The starting design is an antibody Fv, a heavy chain (HC) paired with a light chain (LC), set against a DUF6894 domain-containing protein from Mesorhizobium alhagi.

Target: MGQRRFGAMAKYYFDVRDNDVVYPDEDGMEQSSLANVRAEAIQTLAEYVRSTLRDETRHTLRVDVHDEDSRPVLHAVMVFEVEISGPAASGYSQ

Starting design: VH: EVKLEESGGGLVQPGGSMKLSCAASGFTFSNAIMNWVRQSPEKGLEWVAEIRTKSNNYAIYYAESVKERFTILRDDSKSSVYLQMNSLRAEDTGIYYCSRNVWLRRTRGWISLDVWGAGTTVTVSS VL: DIQMTQSPTSLSASVGETVTITCRTSENVEDELTWYQQKQGKSPQVLVYNADNLLDGVPSRFSGSGSGTQYSLKINSLQPEDFGTYYCQHTYYFPLTFGGGTKLEIK

Modelled complex:
């Protein structure tokens, strides 16, 4: 738990991992509470999935959050998989 | 500074082969989706091929006009992408660019072809 | 393939004028549309991504709009550096097709 005073903003970095590939958050984002940090981590994963995952590969996604001193704050993990079945599977050659 | 540099272009006869290279620097190459795009006066800009990252098992996509003749490859350890071109035709003549798609948490989505190299010219002529 | 019809093919305008370039797609591309500017002798540069998001560093006189199959790039108060060729591209399905371009020339 980092030090918070009277709702002061602090800066956090939300690094995304998609299987073996890492997307460091070089800009960071100010947040006023740990609850807001958690919500942003979840949203970051959701938006990555929406914008990125359009294939049948299994993805283990992770967001690692750290503060300005590089101290770990929290992380979230999501497993994503789409499997095509039946007649539709024979038409998915791209 | 993000930089892409193409090389390997030149003059080649129809039916010939050529390999283009693109060297990247200034960014994490392994998390970028890499593309080849070509440009000619007759056809304008034409997307040629895309290779994705290890997270997608390096999935590859081609324009129909080059499918089975061109092969895109990447080597993350050398921060490079390549285009092997076989059975070249006059209509393959043009400037070939490599370019990247980048995902940033700040943009909350992919930016398509945000950085391009200066290009390398391929001329297919007898 | 998704056909990209860009209009006009060429356009003459004076500094200070406002111009609009359009891109019509044969199918809904779900706002996955990018606008590029190419100046003579240079490679293209992104102006607008995802239909209406201005890339950081691009002047605010540029704006993108549209949805579905109809997209536009508007340039308010043209400056001398705005002359060149403009392209749209969709990234919704493969192949990732470009529009034919709009050459913007000084009148």
């Amino acid at each position: 738990m980092g030090q918070r005073r009277f709702g002061a903003m602090a800066k956090y970095y939300f690094d995304v991992r998609d299987n073996d590939v890492v997307y460091p958050d070089e800009d960071g984002m100010e947040q006023s509470s740990l609850a807001n940090v958690r919500a942003e981590a979840i949203q970051t994963l959701a938006e990555y999935v929406r914008s990125t995952l359009r294939d049948e590969t299994r993805h283990t996604l992770r967001v690692d959050v750290h503060d300005e001193d590089s101290r770990p704050v929290l992380h979230a993990v999501m497993v994503f998989e789409v499997e095509i079945s039946g007649p539709a599977a024979s038409g998915y050659s791209q | 500074e993000v930089k892409l540099e193409e090389s390997g272009g030149g003059l080649v006869q129809p039916g010939g082969s050529m390999k283009l290279s693109c060297a990247a620097s200034g960014f994490t190459f392994s998390n970028a989706i890499m593309n080849w795009v070509r440009q000619s006066p007759e056809k304008g800009l034409e997307w040629v091929a895309e290779i994705r990252t290890k997270s997608n098992n390096y999935a590859i996509y081609y324009a129909e006009s080059v499918k089975e003749r061109f092969t895109i490859l990447r080597d993350d350890s050398k921060s490079s992408v390549y285009l092997q071109m076989n059975s070249l035709r006059a209509e393959d003549t043009g400037i070939y660019y490599c370019s990247r798609n980048v995902w940033l948490r700040r943009t909350r989505g992919w930016i398509s072809l945000d950085v391009w190299g200066a290009g390398t010219t391929v001329t297919v002529s007898s | 393939d998704i056909q990209m019809t860009q209009s006009p093919t060429s356009l003459s305008a004076s500094v200070g004028e406002t111009v609009t370039i359009t891109c019509r797609t044969s199918e809904n591309v779900e706002d996955e549309l990018t606008w590029y500017q190419q100046k003579q002798g240079k490679s293209p540069q992104v102006l607008v991504y995802n239909a209406d998001n201005l890339l950081d560093g691009v002047p605010s006189r540029f704006s993108g709009s549209g949805s579905g199959t109809q997209y536009s790039l508007k340039i308010n108060s043209l400056q001398p550096e705005d002359f060149g060729t403009y392209y749209c591209q969709h990234t919704y399905y493969f192949p990732l097709t470009f529009g034919g371009g709009t050459k913007l020339e000084i009148k």

Residues are numbered sequentially along each chain, not by an antibody scheme. All structures and outcomes here are computed predictions, plausible but never measured.

The HC makes nearly all the contact. Its CDR-H1 lies against a target strand at V22 and Y23, and CDR-H2 meets target D18, D20 and D55. CDR-H3 rests tryptophans around target Y23 and pairs arginines with target D25, D27 and E40. LC E32 adds a salt bridge to target R54.

The first candidate combines HC R108S with LC F94N. In CDR-H3, R108 forms a salt bridge with E40 and leans on E47, both in a target helix, while LC F94 has no lasting contact. When these changes are introduced, predicted binding holds steady, so the starting design remains the running best. Serine still touches target E47, and its backbone hydrogen bonds to target R50. The bridge to E40 is gone, suggesting that it is dispensable.

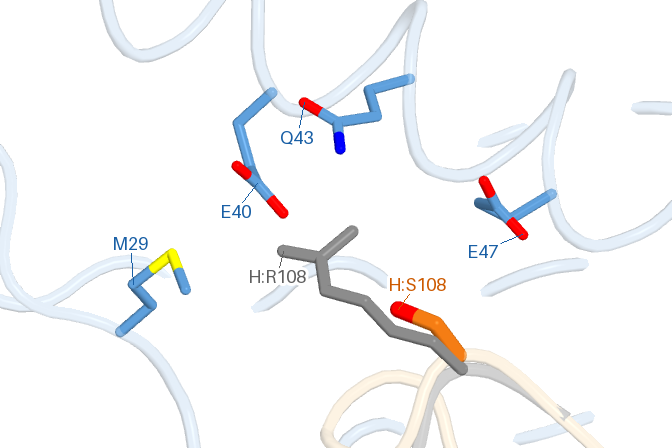
HC R108S near target E40, Q43 and E47, with the old side chain gray, the new one orange and target residues blue. Throughout, dashed lines are the polar contacts of just the one model drawn; some don't hold up in repeat predictions, and the text doesn't count them.

Next come HC R106S, HC R108Y and LC F94Y. HC R106 forms a salt bridge with D27 in a target loop, HC R108 bridges to target E40, and LC F94 makes no steady contact. Predicted binding is better than that of the running best, and all three changes carry forward. HC S106 hydrogen bonds to D27, while HC Y108 hydrogen bonds to E40 and lies along target E40, Q43 and E47. LC Y94 stays out of contact. A ring that covers the helix while keeping a polar partner for E40 may help, though no change is tested alone.

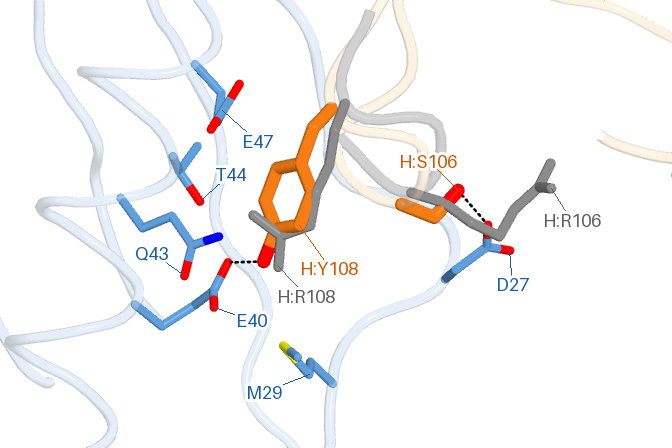
HC R108Y and R106S with target D27, E40, Q43 and E47.

HC T28Y and N56L follow. T28, in CDR-H1, only grazes target V22 and P24, and N56, in CDR-H2, hydrogen bonds to target D55. With both applied, binding is presumably enhanced, and this becomes the running best. HC Y28 rests on target P24, HC L56 settles against target T52, and neighboring HC N57 takes over the bond to D55. The design probably benefits from adding nonpolar contact while keeping a partner for that aspartate.

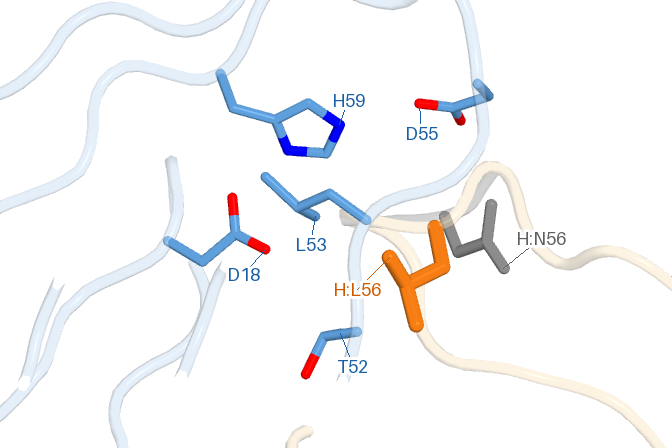
HC N56L with target T52, L53 and D55.

Another candidate pairs HC N31L with T53Y. N31 hydrogen bonds to the backbone of target V22 and sits against target Y23, which HC T53 just brushes. This variant probably binds far worse and is dropped. It has no reliable modelled placement, so its contacts are unknown. Leucine's side chain cannot hydrogen bond to a strand, and tyrosine may crowd the space beside Y23.

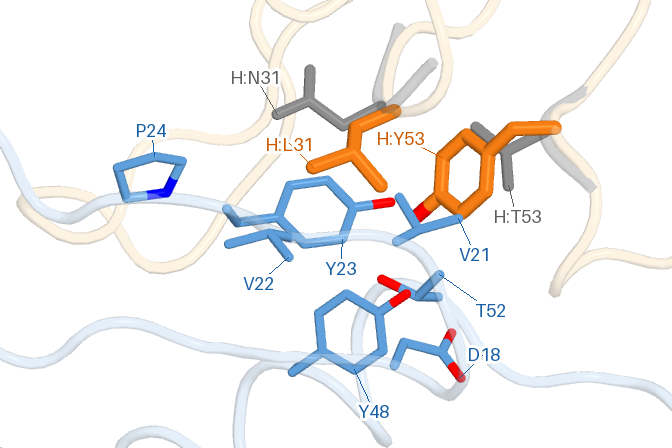
HC N31L and T53Y, laid onto the earlier design's pose, near target V22 and Y23.

HC N31D, S55M and L56I arrive together. N31 holds the target V22 backbone, S55 hydrogen bonds to target D18 beside V21, and L56 touches target T52. Afterward, the binder likely binds much more loosely, and the running best stands. The pose is uncertain, but the chemistry offers suspects: aspartate brings negative charge to an acidic surface, and methionine lacks serine's hydroxyl.

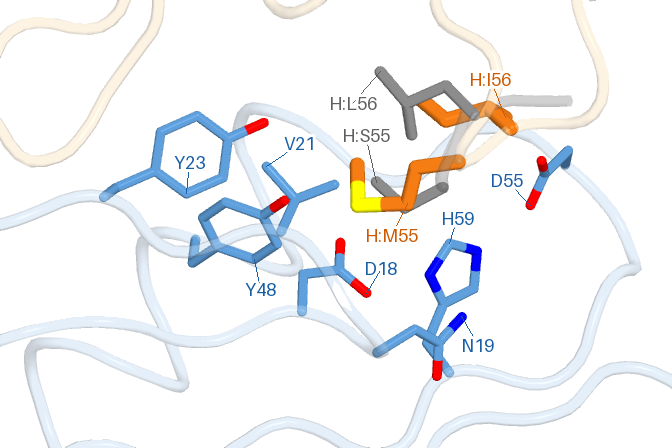
HC S55M and L56I with target D18, V21 and D55.

In CDR-H3, HC S106D and Y108R replace the serine bonded to target D27 and the tyrosine lying along the helix at target E40. Introducing them sharply decreases predicted affinity, so neither is kept. No dependable pose emerges. Arginine occupies HC 108 in the starting design, which makes repulsion between HC D106 and target D27 a tempting explanation, although losing the ring may also matter.

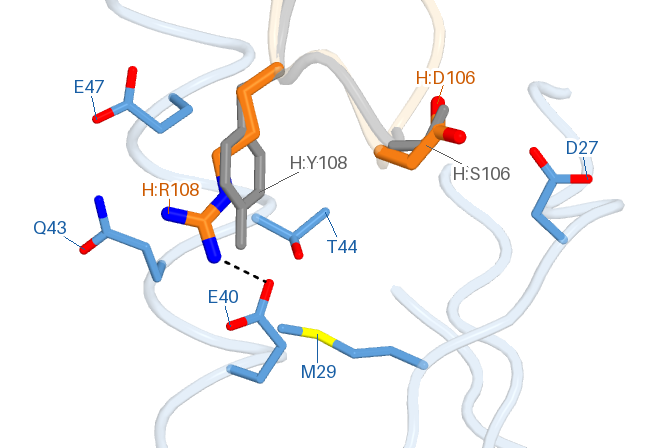
HC Y108R and S106D near target D27, E40 and E47.

The next pair is HC Y28R and W110Y. Y28 touches target P24, while W110, in CDR-H3, spans target Y23, S51 and T52 and hydrogen bonds to T52. When these enter the running best, predicted binding declines steeply, and they are discarded. With the placement unresolved, one guess is that tyrosine cannot reach from strand to helix as the larger tryptophan does.

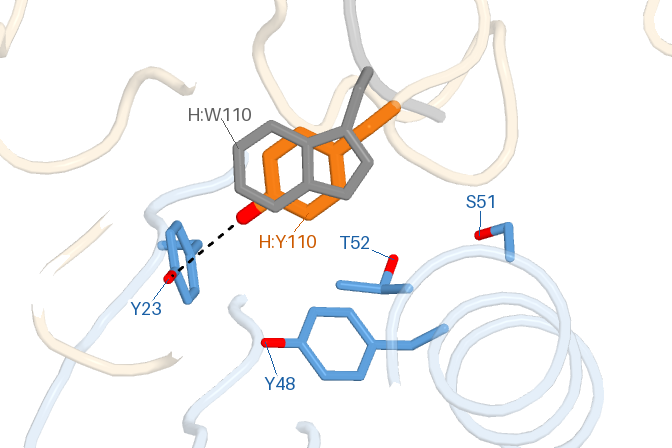
HC W110Y with target Y23, Y48, S51 and T52.

HC S55A and N57R both alter CDR-H2, where S55 hydrogen bonds to target D18 and N57 to target D55 and T57. Predicted binding is far worse than that of the running best, which stays. HC A55 still touches target D18 and V21 but loses the hydrogen bond. HC R57 bonds to T57 without engaging D55, and HC W110 loses contact with target Y23. The missing hydroxyl or the bulky arginine may be unsettling the wider interface.

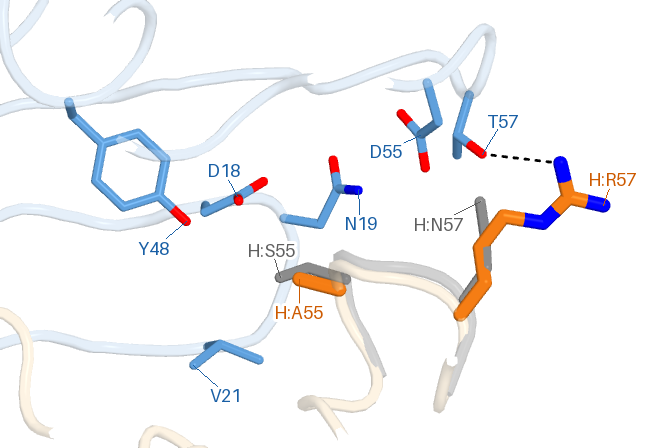
HC S55A and N57R with target D18, V21, D55 and T57.

Then come HC N31F, W103H and R105Y. N31 bonds to the target V22 backbone. In CDR-H3, W103 nestles against target V16, Y23 and Y48 and hydrogen bonds to S51. R105 lies against target F14, M29 and T44, forms salt bridges with D25 and E40, and bonds to the G28 backbone. With these changes, binding is presumably greatly reduced, and none is retained. The model finds no convincing pose. Histidine offers less nonpolar surface and tyrosine lacks the positive charge, but the blame cannot be divided.

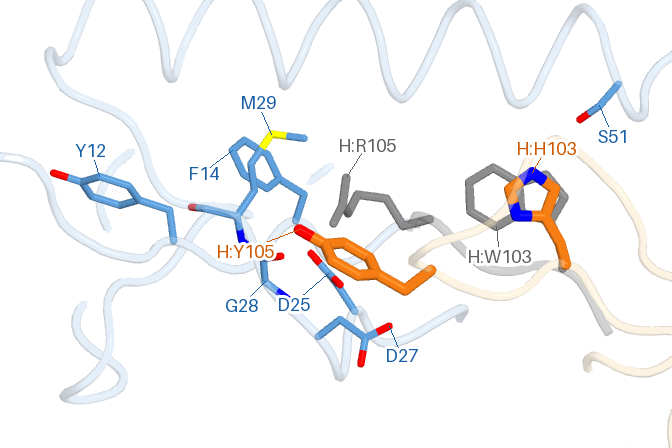
HC R105Y and W103H, laid onto the earlier design's pose, near target F14, D25, M29 and S51.

HC Y28T, N31L and W110L replace residues that touch target P24, V22 and T52 respectively, with N31 and W110 also meeting target Y23. The variant probably binds far worse and is set aside. Its position on the target is unclear, though neither leucine side chain could supply the hydrogen bond of the residue it replaces.

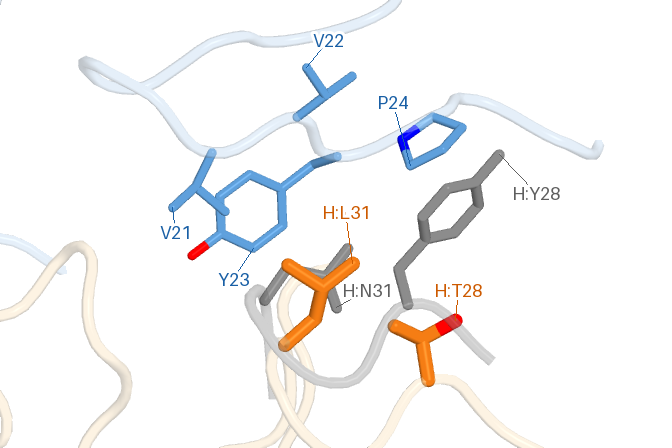
HC N31L and Y28T with target V22, Y23 and P24.

HC T53I now joins S106D and Y108R. T53 skims target Y23, S106 bonds to target D27, and Y108 covers target E40, Q43 and E47. After these changes, the binder likely binds much more loosely, leaving the running best in place. There is no trustworthy pose. The CDR-H3 pair fares badly without T53I too, so little can be learned about the isoleucine.

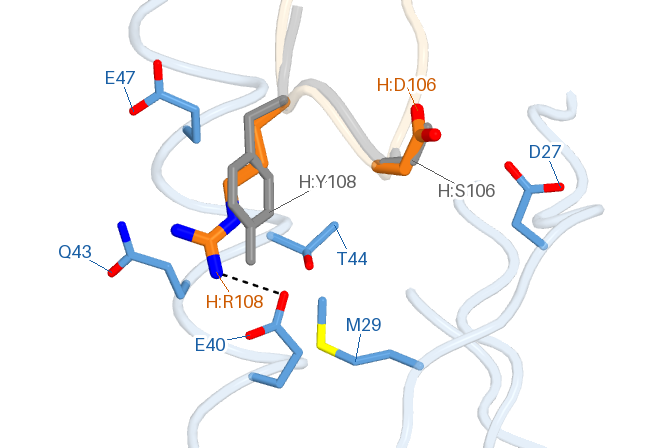
HC Y108R and S106D beside target D27, E40 and Q43.

Another combination is HC S30G, L56Y and Y108N. S30, in CDR-H1, grazes target V21, L56 meets target T52, and Y108 lines the target helix. Introducing them greatly decreases predicted affinity, and they go no further. The model cannot settle on a placement. Asparagine would cover less of the helix, but serine is tolerated at HC 108 in the first candidate, so size alone is an incomplete explanation.

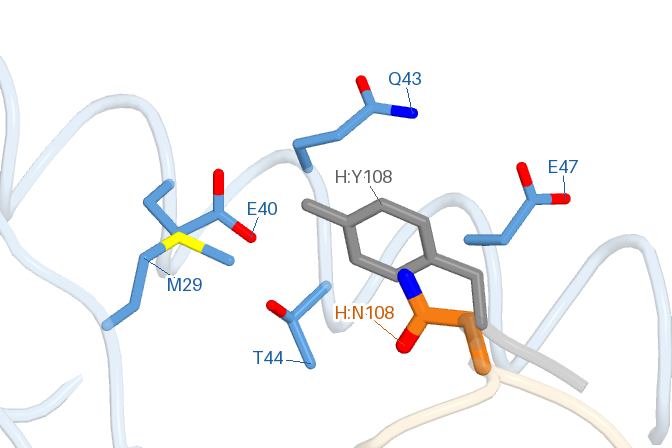
HC Y108N with target E40, Q43, T44 and E47.

HC Y28T, L56Y and V102I are tried next. Y28 rests on target P24, L56 on target T52, and V102, in CDR-H3, has no steady partner. When they are introduced, predicted binding declines heavily, and the running best is unchanged. HC Y56 bonds to the T52 backbone and touches target D55 and H59, but HC N57 loses its bonds to target D55 and T57, and HC Y108 its backbone bond to target R50. HC T28 and I102 make no lasting contact. The larger ring may gain its contacts at its neighbor's expense.

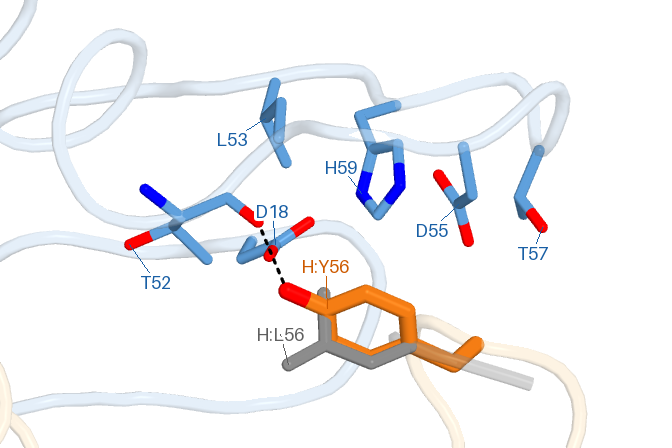
HC L56Y with target T52, D55, T57 and H59.

HC Y28F, L56Y and W110Y swap the residues against target P24, against T52, and across Y23, S51 and T52. Predicted binding is far below that of the running best, so these are dropped. No firm pose explains it, although L56Y and W110Y each appear in other poor candidates, and both alter the fit around target T52.

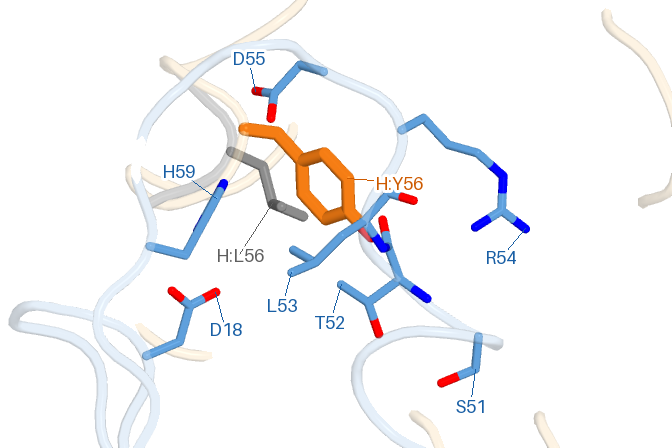
HC L56Y, laid onto the earlier design's pose, near target T52, D55 and H59.

HC S30E, R52K and N57L change a residue that brushes target V21, a CDR-H2 residue with no steady contact, and the asparagine bonded to target D55 and T57. With these applied, binding is presumably enhanced, and the candidate becomes the running best. HC L57 lies against target T57, while HC E30 still only grazes V21, HC K52 stays clear, and HC Y28 leaves target P24. Nonpolar contact may suit this loop, and the asparagine's bonds appear replaceable, but the contacts do not fully explain the gain.

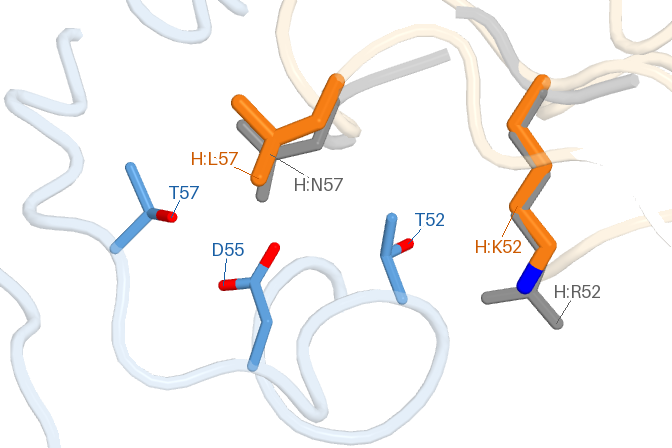
HC N57L and R52K with target T52, D55 and T57.

That candidate is the best overall, predicted to bind far better than the start, with a confidently modelled interface. It carries HC T28Y, S30E, R52K, N56L, N57L, R106S and R108Y, plus LC F94Y.

Final design: VH: EVKLEESGGGLVQPGGSMKLSCAASGFYFENAIMNWVRQSPEKGLEWVAEIKTKSLLYAIYYAESVKERFTILRDDSKSSVYLQMNSLRAEDTGIYYCSRNVWLRSTYGWISLDVWGAGTTVTVSS VL: DIQMTQSPTSLSASVGETVTITCRTSENVEDELTWYQQKQGKSPQVLVYNADNLLDGVPSRFSGSGSGTQYSLKINSLQPEDFGTYYCQHTYYYPLTFGGGTKLEIK

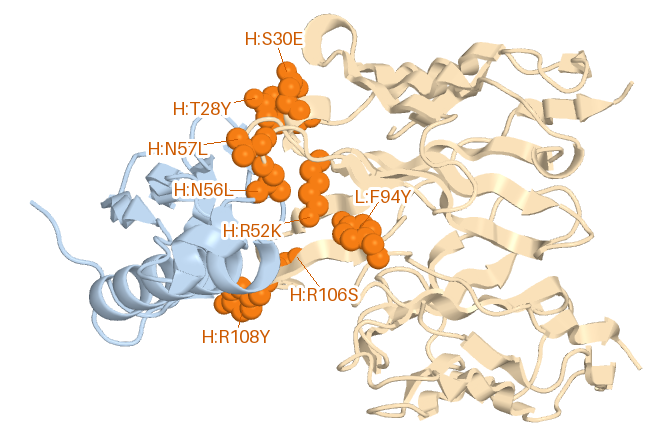
The final complex, with the target pale blue, the binder pale orange and side chains that differ from the start as orange spheres.

For this target, the predictions favor keeping tryptophans at HC 103 and 110 around target Y23 and the helix, and arginine at HC 105 between target D25 and E40. They also favor HC N31 for the target V22 backbone, HC K54 for target D20, and small hydroxyl side chains at HC 55 and 106 for target D18 and D27. Around that core, the preferred choices are tyrosine at HC 108 along the helix, tyrosine at HC 28 (finally resting on target V22), and leucines at HC 56 and 57 against target T52 and T57.

The predictions argue against aspartate facing target D27, smaller replacements for the tryptophans, tyrosine at HC 56, and losing the hydrogen bond donors at HC 31 and 55. Because every candidate combines changes, these preferences are firmer for the combinations than for any single residue.